# Reading a nanobody interface on Thermotoga maritima glucokinase

A lysine on a helix of the target, glucokinase from Thermotoga maritima, was the most distinctive residue of this site: the starting nanobody surrounded it with side chains from all three CDRs.

Target sequence: MPKLKLIGVDLGGTTFSVGLVSEDGKILKKVTRDTLVENGKEDVIRRIAETILEVSDGEEAPYVGIGSPGSIDRENGIVRFSPNFPDWHNVPLTDELAKRTGKKVFLENDANAFVLGEKWFGAGRGHDHIVALTLGTGIGGGVVTHGYLLTGRDGIGAELGHVVVEPNGPMCNCGTRGCLEAVASATAIRRFLREGYKKYHSSLVYKLAGSPEKADAKHLFDAARQGDRFALMIRDRVVDALARAVAGYIHIFNPEIVIIGGGISRAGEILFGPLREKVVDYIMPSFVGTYEVVASPLVEDAGILGAASIIKERIGG

Starting nanobody: EVQLVESGGGLVQPGGSLRLSCAASGFIFRWWEMYWVRQAPGKGLEWVSEISFDSGYTEYPDSVKGRFTISRDNAKNTLYLQMNSLRPEDTAVYYCAQEEYDEETGEYTFDVRGQGTLVTVSS

This is the structural model for those sequences.
């Protein structure tokens, strides 16, 4: 086994997870806790630190990587703000955790941590030019170019979920219309299914779900595999949105690989087959055959592995 | 930026036929259910027909069922209404529309519609 272990913290608004990870990306121990944001930032920080110490008890694990939602100052380890933590303003998260754990702590935005997890432990291994998307409640993205994370001038680059794919399309929480997130996220799919019930209540989606309130992406793709007309229509809209976005990323970044993770990516070929075909419709001929579009192999562990990979990125070389 | 432009209206005798067209732009037409609605003089807005994205579902109120046929051509971004066996009570301004859901009220509206095309059915 590797001599040193990595600690990855996947920080979310509802839960956080802490994992002990081998140098080759194997999760050796994992603990999940409710974040309990309502108890205040000091309580959250304390419980993260306690969980770090619990997970690493008896192990040589001097480093911690944290993926956090929101705007971060990665150089100073500060969470500037996050919609998930309304009372967090310029929180010196890495310093606070270092004091309580005795460990060296690194911070990255959660979407950037995802692409780093793919680079170090996933489908991005061996590639210097990677685009990654995570299709969950929202759509996060990250880019590696020339082997390095793309962060932009102010550290907020690569907001891949907010490219506009449907002019005058569905409203996005970011305040605009037609963002990729507003069409292809799990939240978007649930919205389409809820809104569609009045007219499409005979769809297999609702039979599988038991009610429109419970209908989600899993029910959509299960029904689409069985040929349900309404499910296929929504699937096609999601595929078209993704293809338009991915084509844009291909033109801008010339990646070796486009990796798609998050819960929706578990749909498999009902999603990825049509997506690969549709991307070809939207790219210049010179890009045909220069990239691959694949599902993330990291699945449930992507958050912890992404967070652990921050360590490899910062101290690796 | 959503633009819906109706045409094909005019004066027709009872029992006659007209075909209305609606040119759509500013949005991805094939992803939207489309509607015809009408407003007779001094009356409120009345739903006349609806069609699903792929034309696999259409619906009509009893007042026009069997006489009117909605269709769409997604390649041309165009919606159609074929009106047969027209009656004087079909006289109205006809609008091509999108349906919008207001999450706060739980109601559907046809506020997104074109300027309309006048159909007059009289001897």
């Amino acid at each position: 086994m590797p001599k040193l272990k990595l600690i990855g913290v996947d920080l979310g608004g509802t839960t956080f997870s802490v994992g002990l990870v081998s140098e080759d990306g194997k999760i050796l121990k994992k603990v999940t806790r409710d974040t309990l944001v309502e108890n205040g930032k000091e309580d959250v920080i304390r419980r993260i630190a306690e969980t770090i110490l619990e997970v690493s008890d008896g192990e040589e694990a001097p480093y911690v990587g944290i993926g956090s939602p929101g705007s971060i100052d990665r150089e100073n380890g500060i969470v500037r703000f996050s919609p998930n933590f309304p009372d967090w303003h310029n929180v010196p998260l890495t310093d606070e955790l270092a004091k309580r754990t005795g460990k060296k702590v690194f911070l990255e935005n959660d979407a950037n941590a995802f692409v780093l997890g793919e680079k170090w432990f996933g489908a991005g291994r061996g590639h210097d030019h990677i685009v990654a998307l995570t299709l969950g409640t929202g759509i996060g993205g990250g880019v590696v170019t020339h082997g390095y994370l793309l962060t932009g001038r102010d550290g907020i680059g690569a907001e891949l979920g907010h490219v506009v794919v449907e002019p005058n399309g569905p409203m996005c929480n970011c305040g605009t219309r037609g963002c990729l997130e507003a069409v292809a996220s799990a939240t978007a799919i649930r919205r389409f299914l809820r809104e569609g019930y009045k007219k499409y209540h005979s769809s297999l989606v609702y039979k599988l779900a038991g009610s429109p309130e419970k209908a989600d992406a899993k029910h959509l793709f299960d029904a689409a595999r069985q040929g349900d007309r309404f499910a296929l229509m929504i699937r096609d809209r999601v595929v078209d949105a993704l293809a338009r976005a991915v084509a844009g990323y291909i033109h801008i970044f010339n990646p070796e690989i486009v990796i798609i993770g998050g819960g929706i990516s578990r749909a498999g070929e009902i999603l990825f087959g049509p997506l690969r075909e549709k991307v070809v419709d939207y790219i210049m001929p010179s890009f045909v055959g220069t990239y691959e579009v694949v599902a993330s192999p990291l699945v449930e562990d992507a958050g912890i592995l992404g967070a652990a990979s921050i360590i490899k990125e910062r101290i690796g070389g | 930026e959503v633009q819906l432009v109706e045409s094909g209206g005019g004066l027709v005798q009872p029992g006659g036929s007209l075909r209305l067209s609606c040119a759509a732009s500013g949005f991805i037409f094939r992803w939207w259910e489309m509607y015809w609605v009408r407003q007779a003089p001094g009356k409120g807005l009345e739903w006349v027909s609806e069609i699903s994205f792929d034309s696999g579902y259409t619906e009509y109120p009893d007042s026009v069922k069997g006489r009117f046929t909605i269709s769409r051509d997604n390649a041309k971004n165009t919606l159609y209404l074929q009106m047969n066996s027209l009656r004087p009570e079909d006289t109205a301004v006809y609008y091509c529309a999108q349906e919008e859901y207001d999450e706060e009220t739980g109601e559907y509206t046809f506020d997104v519609r074109g300027q309309g095309t006048l159909v007059t059915v009289s001897s």

All structures and binding changes here were computed predictions, and none was measured at the bench. Numbering is sequential along each chain and follows no antibody scheme.

That lysine, target K199, formed salt bridges with binder E33 and E99. The binder's CDR1 also stretched from the target loop around N168 to the helix bearing D236, R237 and D240. CDR2 met target R229 and M233, while CDR3 lay by target E195 and K198.

## Trial 1

The first variant combined G to L at position 26 with F to R at position 53, and its predicted binding was far weaker than that of the start. In CDR1, G26 had made a backbone hydrogen bond to target N168; in CDR2, F53 had rested on target M233. The variant could not be placed reliably. Leucine may have strained a turn suited to glycine, or arginine may have been a poor partner for methionine, but the effects could not be separated.

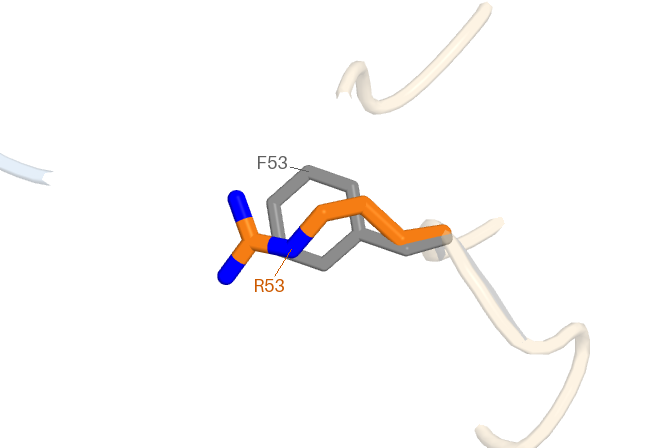
F to R at position 53, with no target residue near enough to draw; close-ups show old side chains in gray, new ones in orange and target residues in blue. Only one of the repeated predictions is pictured each time, with dashes for its possible hydrogen bonds; the text goes by what most predictions agree on, which may be fewer bonds.

## Trial 2

Once W to K at position 31 was introduced, the nanobody became a far weaker binder in the prediction. This CDR1 tryptophan had lain across target D236, R237 and D240. Lysine might have paired with the aspartates, yet no dependable pose emerged, suggesting that the patch needed a broad ring more than a positive charge.

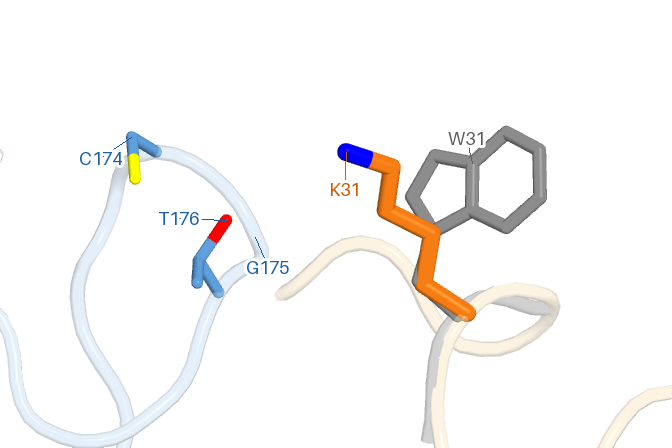
W to K at position 31, with the old binder overlaid on the new pose and target C174, G175 and T176 drawn.

## Trial 3

According to the model, Y to N at position 101 with E to Q at position 103 sharply decreased binding. Within CDR3, Y101 had only grazed target E195, and E103 had sat near that same negative charge. These sparse contacts did not explain the loss, and the new pose was too uncertain to interpret.

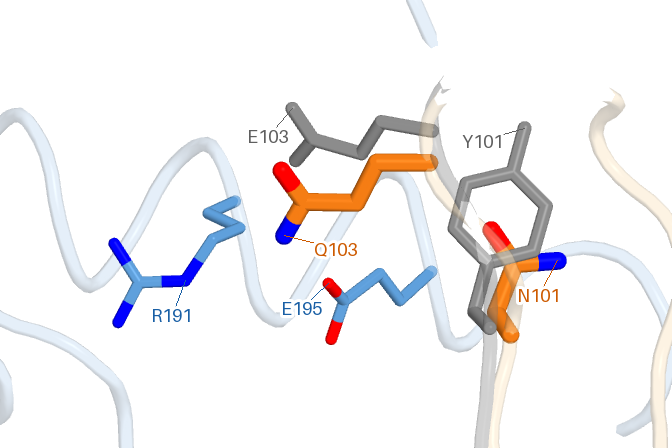
Y to N at position 101 and E to Q at position 103, with target R191 and E195.

## Trial 4

For W to Y at position 32 with F to M at position 53, the prediction was improved binding. Binder W32 had pressed against target G169, whereas the tyrosine brushed E166, N168, G169, P170 and R237. Binder M53 kept the contact with target M233. A smaller ring may have fitted the loop better, or flexible methionine may have settled more easily on the helix. Neither was tested alone, and both were carried forward.

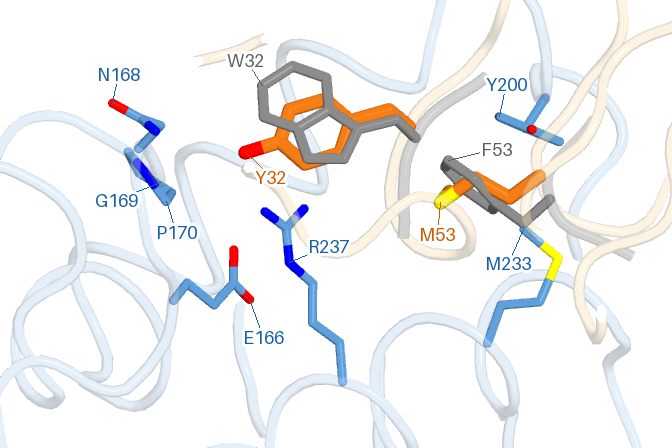
W to Y at position 32 and F to M at position 53, with target residues including E166, G169, M233 and R237.

## Trial 5

Compared with the best design so far, Q to S at position 98 produced about equivalent predicted binding. Neither side chain at this CDR3 position held a steady contact with the target. Contacts appeared elsewhere, including a hydrogen bond from binder Y32 to target E166 and a salt bridge from binder E103 to target R194, but brought no clear benefit. Glutamine stayed.

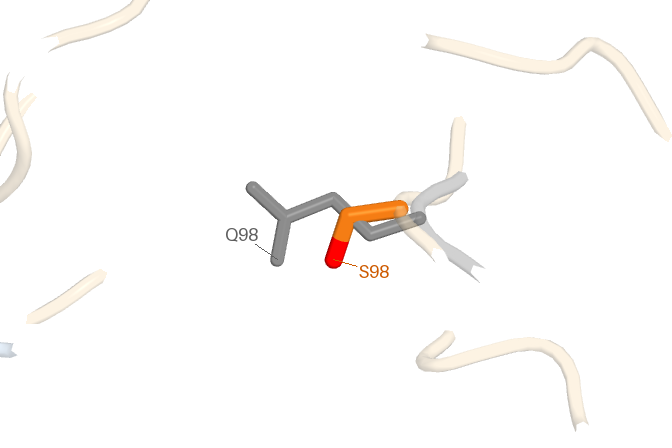
Q to S at position 98, with no target residue near enough to draw.

## Trial 6

The next variant carried W to Y at position 31, and its modelled binding was on par with the best design so far. Tyrosine gave up the packing against target D236, but kept R237, reached E166 and hydrogen-bonded to D240. Unlike lysine, another aromatic residue could apparently do the job. Tryptophan was retained.

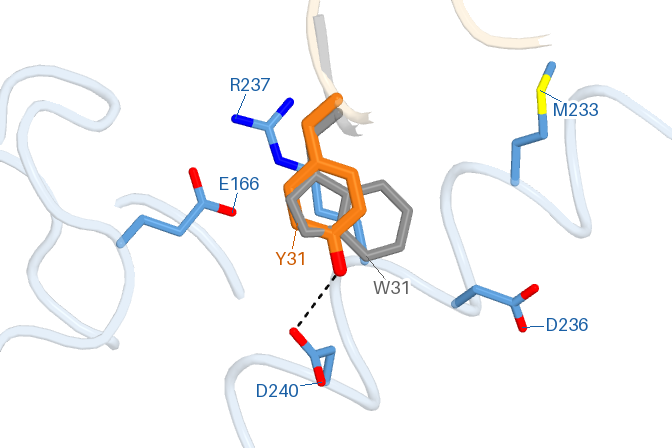
W to Y at position 31, with target E166, M233, D236, R237 and D240.

## Trial 7

With D to Q at position 54 in place, the nanobody was predicted to bind far more weakly. In CDR2, D54 had made a salt bridge and a backbone hydrogen bond to target R229, while nestling against that arginine and M233. Glutamine is neutral and longer, so it probably sacrificed both charge pairing and fit. The model found no convincing placement, and aspartate stayed.

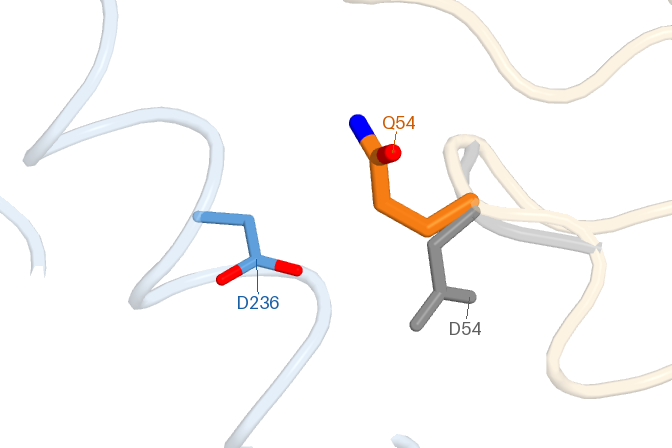
D to Q at position 54, with the old binder overlaid on the new pose and target D236 drawn.

## Trial 8

The model indicated that Q to R at position 98 increased binding. Where glutamine and serine had made no lasting contact, arginine hydrogen-bonded to the backbone of target N168. Its reach plausibly outweighed the cost of approaching positively charged target R177. The rest of CDR3 engaged more closely too: Y101 leaned on target E195, and Y108 met target K199 and hydrogen-bonded to the E195 backbone. This replacement was kept.

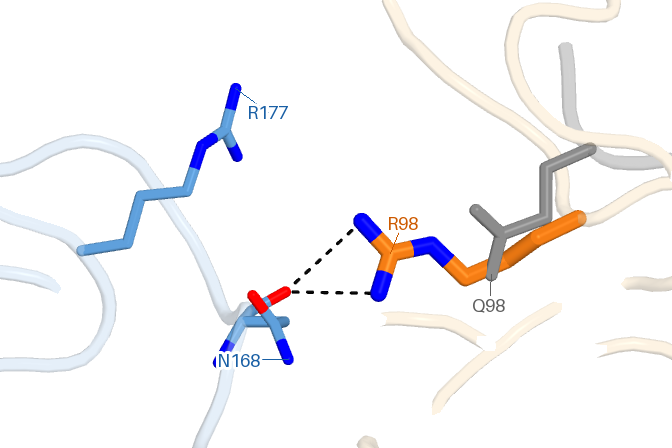
Q to R at position 98, with target N168 and R177.

## Trial 9

The computed result for E to K at position 33 was severely impaired binding. In CDR1, E33 had lain against target K199 and Y200, forming a salt bridge with the first and a hydrogen bond with the second. Reversing its charge presumably set lysine against lysine, although there was no trustworthy pose to confirm this. The replacement was dropped.

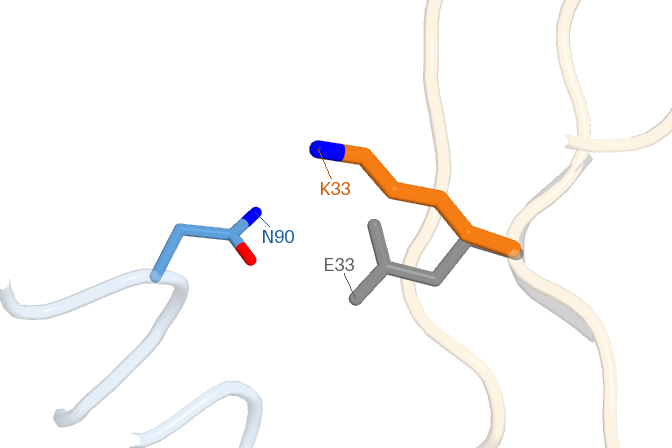
E to K at position 33, with the old binder overlaid on the new pose and target N90 drawn.

## Trial 10

Relative to the best design so far, R to Y at position 30 gave much looser predicted binding. This CDR1 arginine had paired with target D240, despite the nearby positive charges of target R244 and K278. Tyrosine removed that repulsion along with the salt bridge, and the pose became uncertain. The bridge seemed to matter more, and arginine stayed.

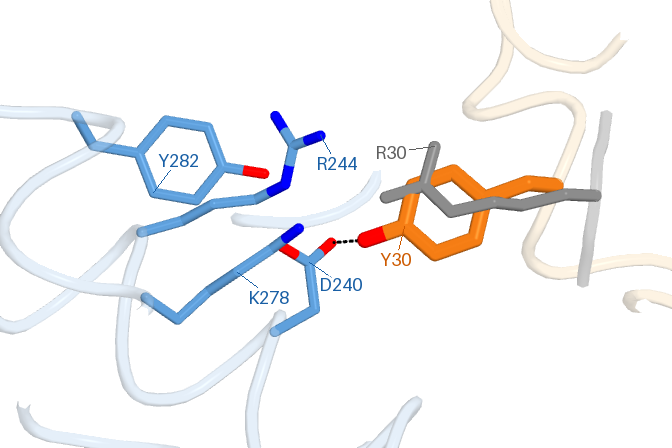
R to Y at position 30, with target D240, R244, K278 and Y282.

## Trial 11

Here the variant was E to D at position 33, and its predicted binding was stronger than that of the best design so far. Aspartate preserved the salt bridge to target K199 but shed glutamate's packing and its hydrogen bond to target Y200. Binder Y35 also lost its hydrogen bond to target K199. The contacts alone did not explain the gain; perhaps the shorter acid held the charge with less strain. It was carried forward.

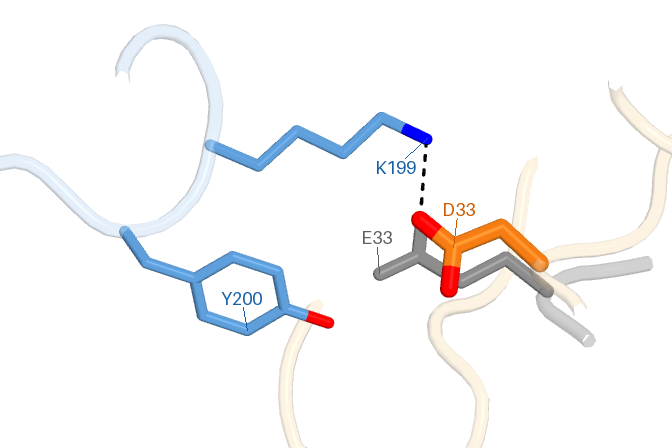
E to D at position 33, with target K199 and Y200.

## Trial 12

Once W to Y at position 31 and Y to W at position 57 were introduced, the nanobody became a weaker binder in the model. Binder Y31 repeated its contacts from trial 6. In CDR2, Y57 had rested on target K199, and tryptophan touched Y200 as well. Since tyrosine at position 31 had been tolerated before, suspicion fell on the added bulk at position 57, though the surrounding design had also changed. Neither was kept.

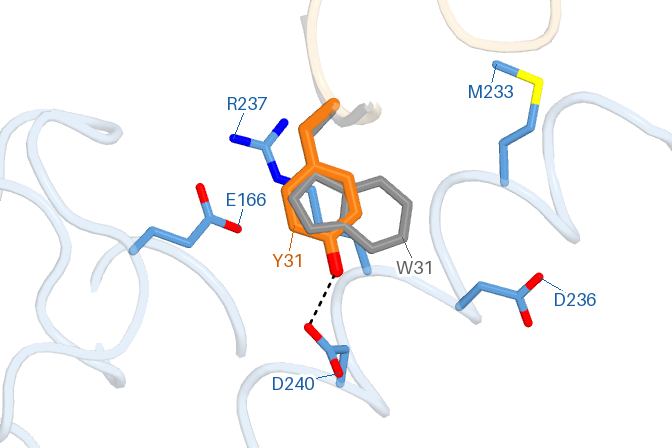
W to Y at position 31, with target E166, M233, D236, R237 and D240.

## Trial 13

By the model's account, E to W at position 103 left binding essentially unaffected. The glutamate had touched target R191 while sitting near the like charge of E195. Tryptophan spread over target R191, R194 and E195 and hydrogen-bonded to the last. The larger footprint brought no evident advantage, so glutamate remained.

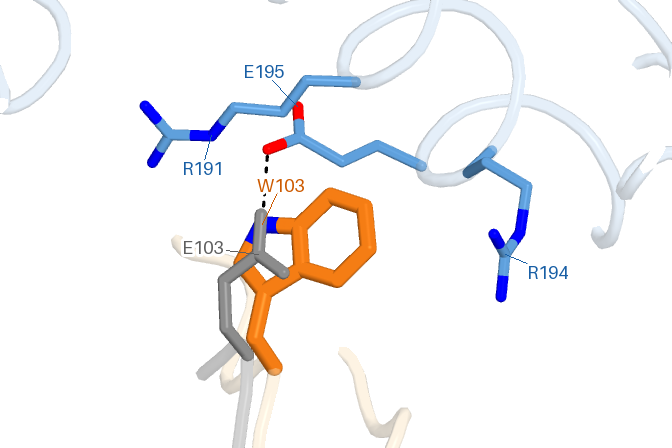
E to W at position 103, with target R191, R194 and E195.

## Trial 14

For M to W at position 53, the model returned slightly impaired binding. Tryptophan kept methionine's contact with target M233 and added packing and a hydrogen bond to target Y200. Neighbouring binder D54, however, shifted its packing from target M233 to R229, hinting that the large ring crowded CDR2. Methionine stayed.

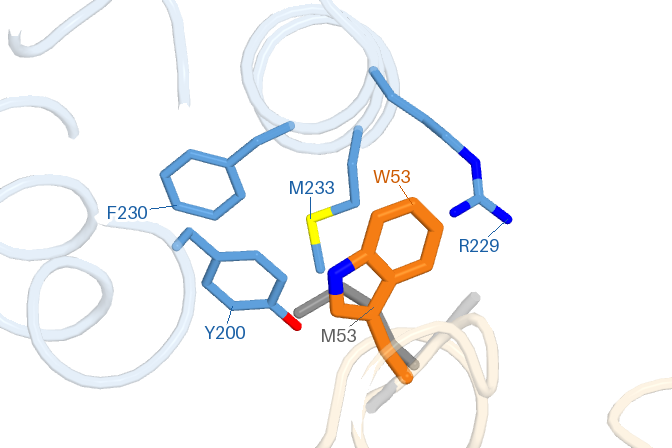
M to W at position 53, with target Y200, R229, F230 and M233.

## What this target wants from a binder

The best design overall came from trial 11 and was predicted to bind far better than the start. It combined W to Y at position 32, E to D at position 33, F to M at position 53 and Q to R at position 98.

Final nanobody: EVQLVESGGGLVQPGGSLRLSCAASGFIFRWYDMYWVRQAPGKGLEWVSEISMDSGYTEYPDSVKGRFTISRDNAKNTLYLQMNSLRPEDTAVYYCAREEYDEETGEYTFDVRGQGTLVTVSS

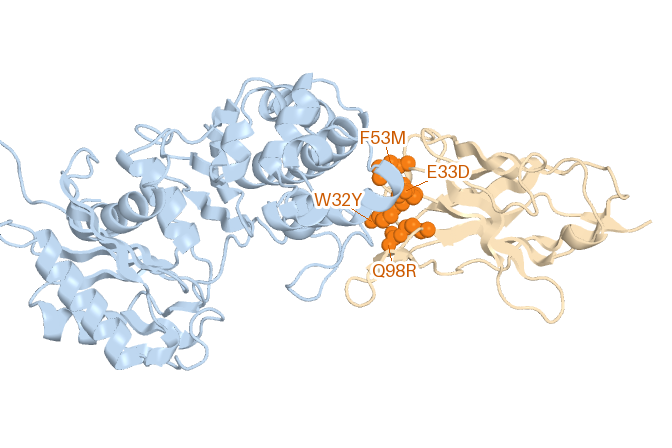
The final complex, with the target in pale blue, the binder in pale orange and side chains that differ from the start as orange spheres.

The predictions favored matched charges along the target's helices: an acid at binder position 33, preferably aspartate, joining E50 and E99 around target K199; aspartate at 54 for target R229; and arginine at 30 for target D240. They also favored an aromatic ring at binder position 31, arginine at 98 to reach the backbone of target N168, and tyrosine at 32 together with methionine at 53.

They disfavored lysine at binder position 31 or 33 and the neutral replacements tried at 30 and 54. Leucine at 26 with arginine at 53 fared badly, as did asparagine at 101 with glutamine at 103. Tryptophan at 53, 103 or, less certainly, 57 added contacts without improving predicted binding, suggesting that charge and fit counted for more here than bulk.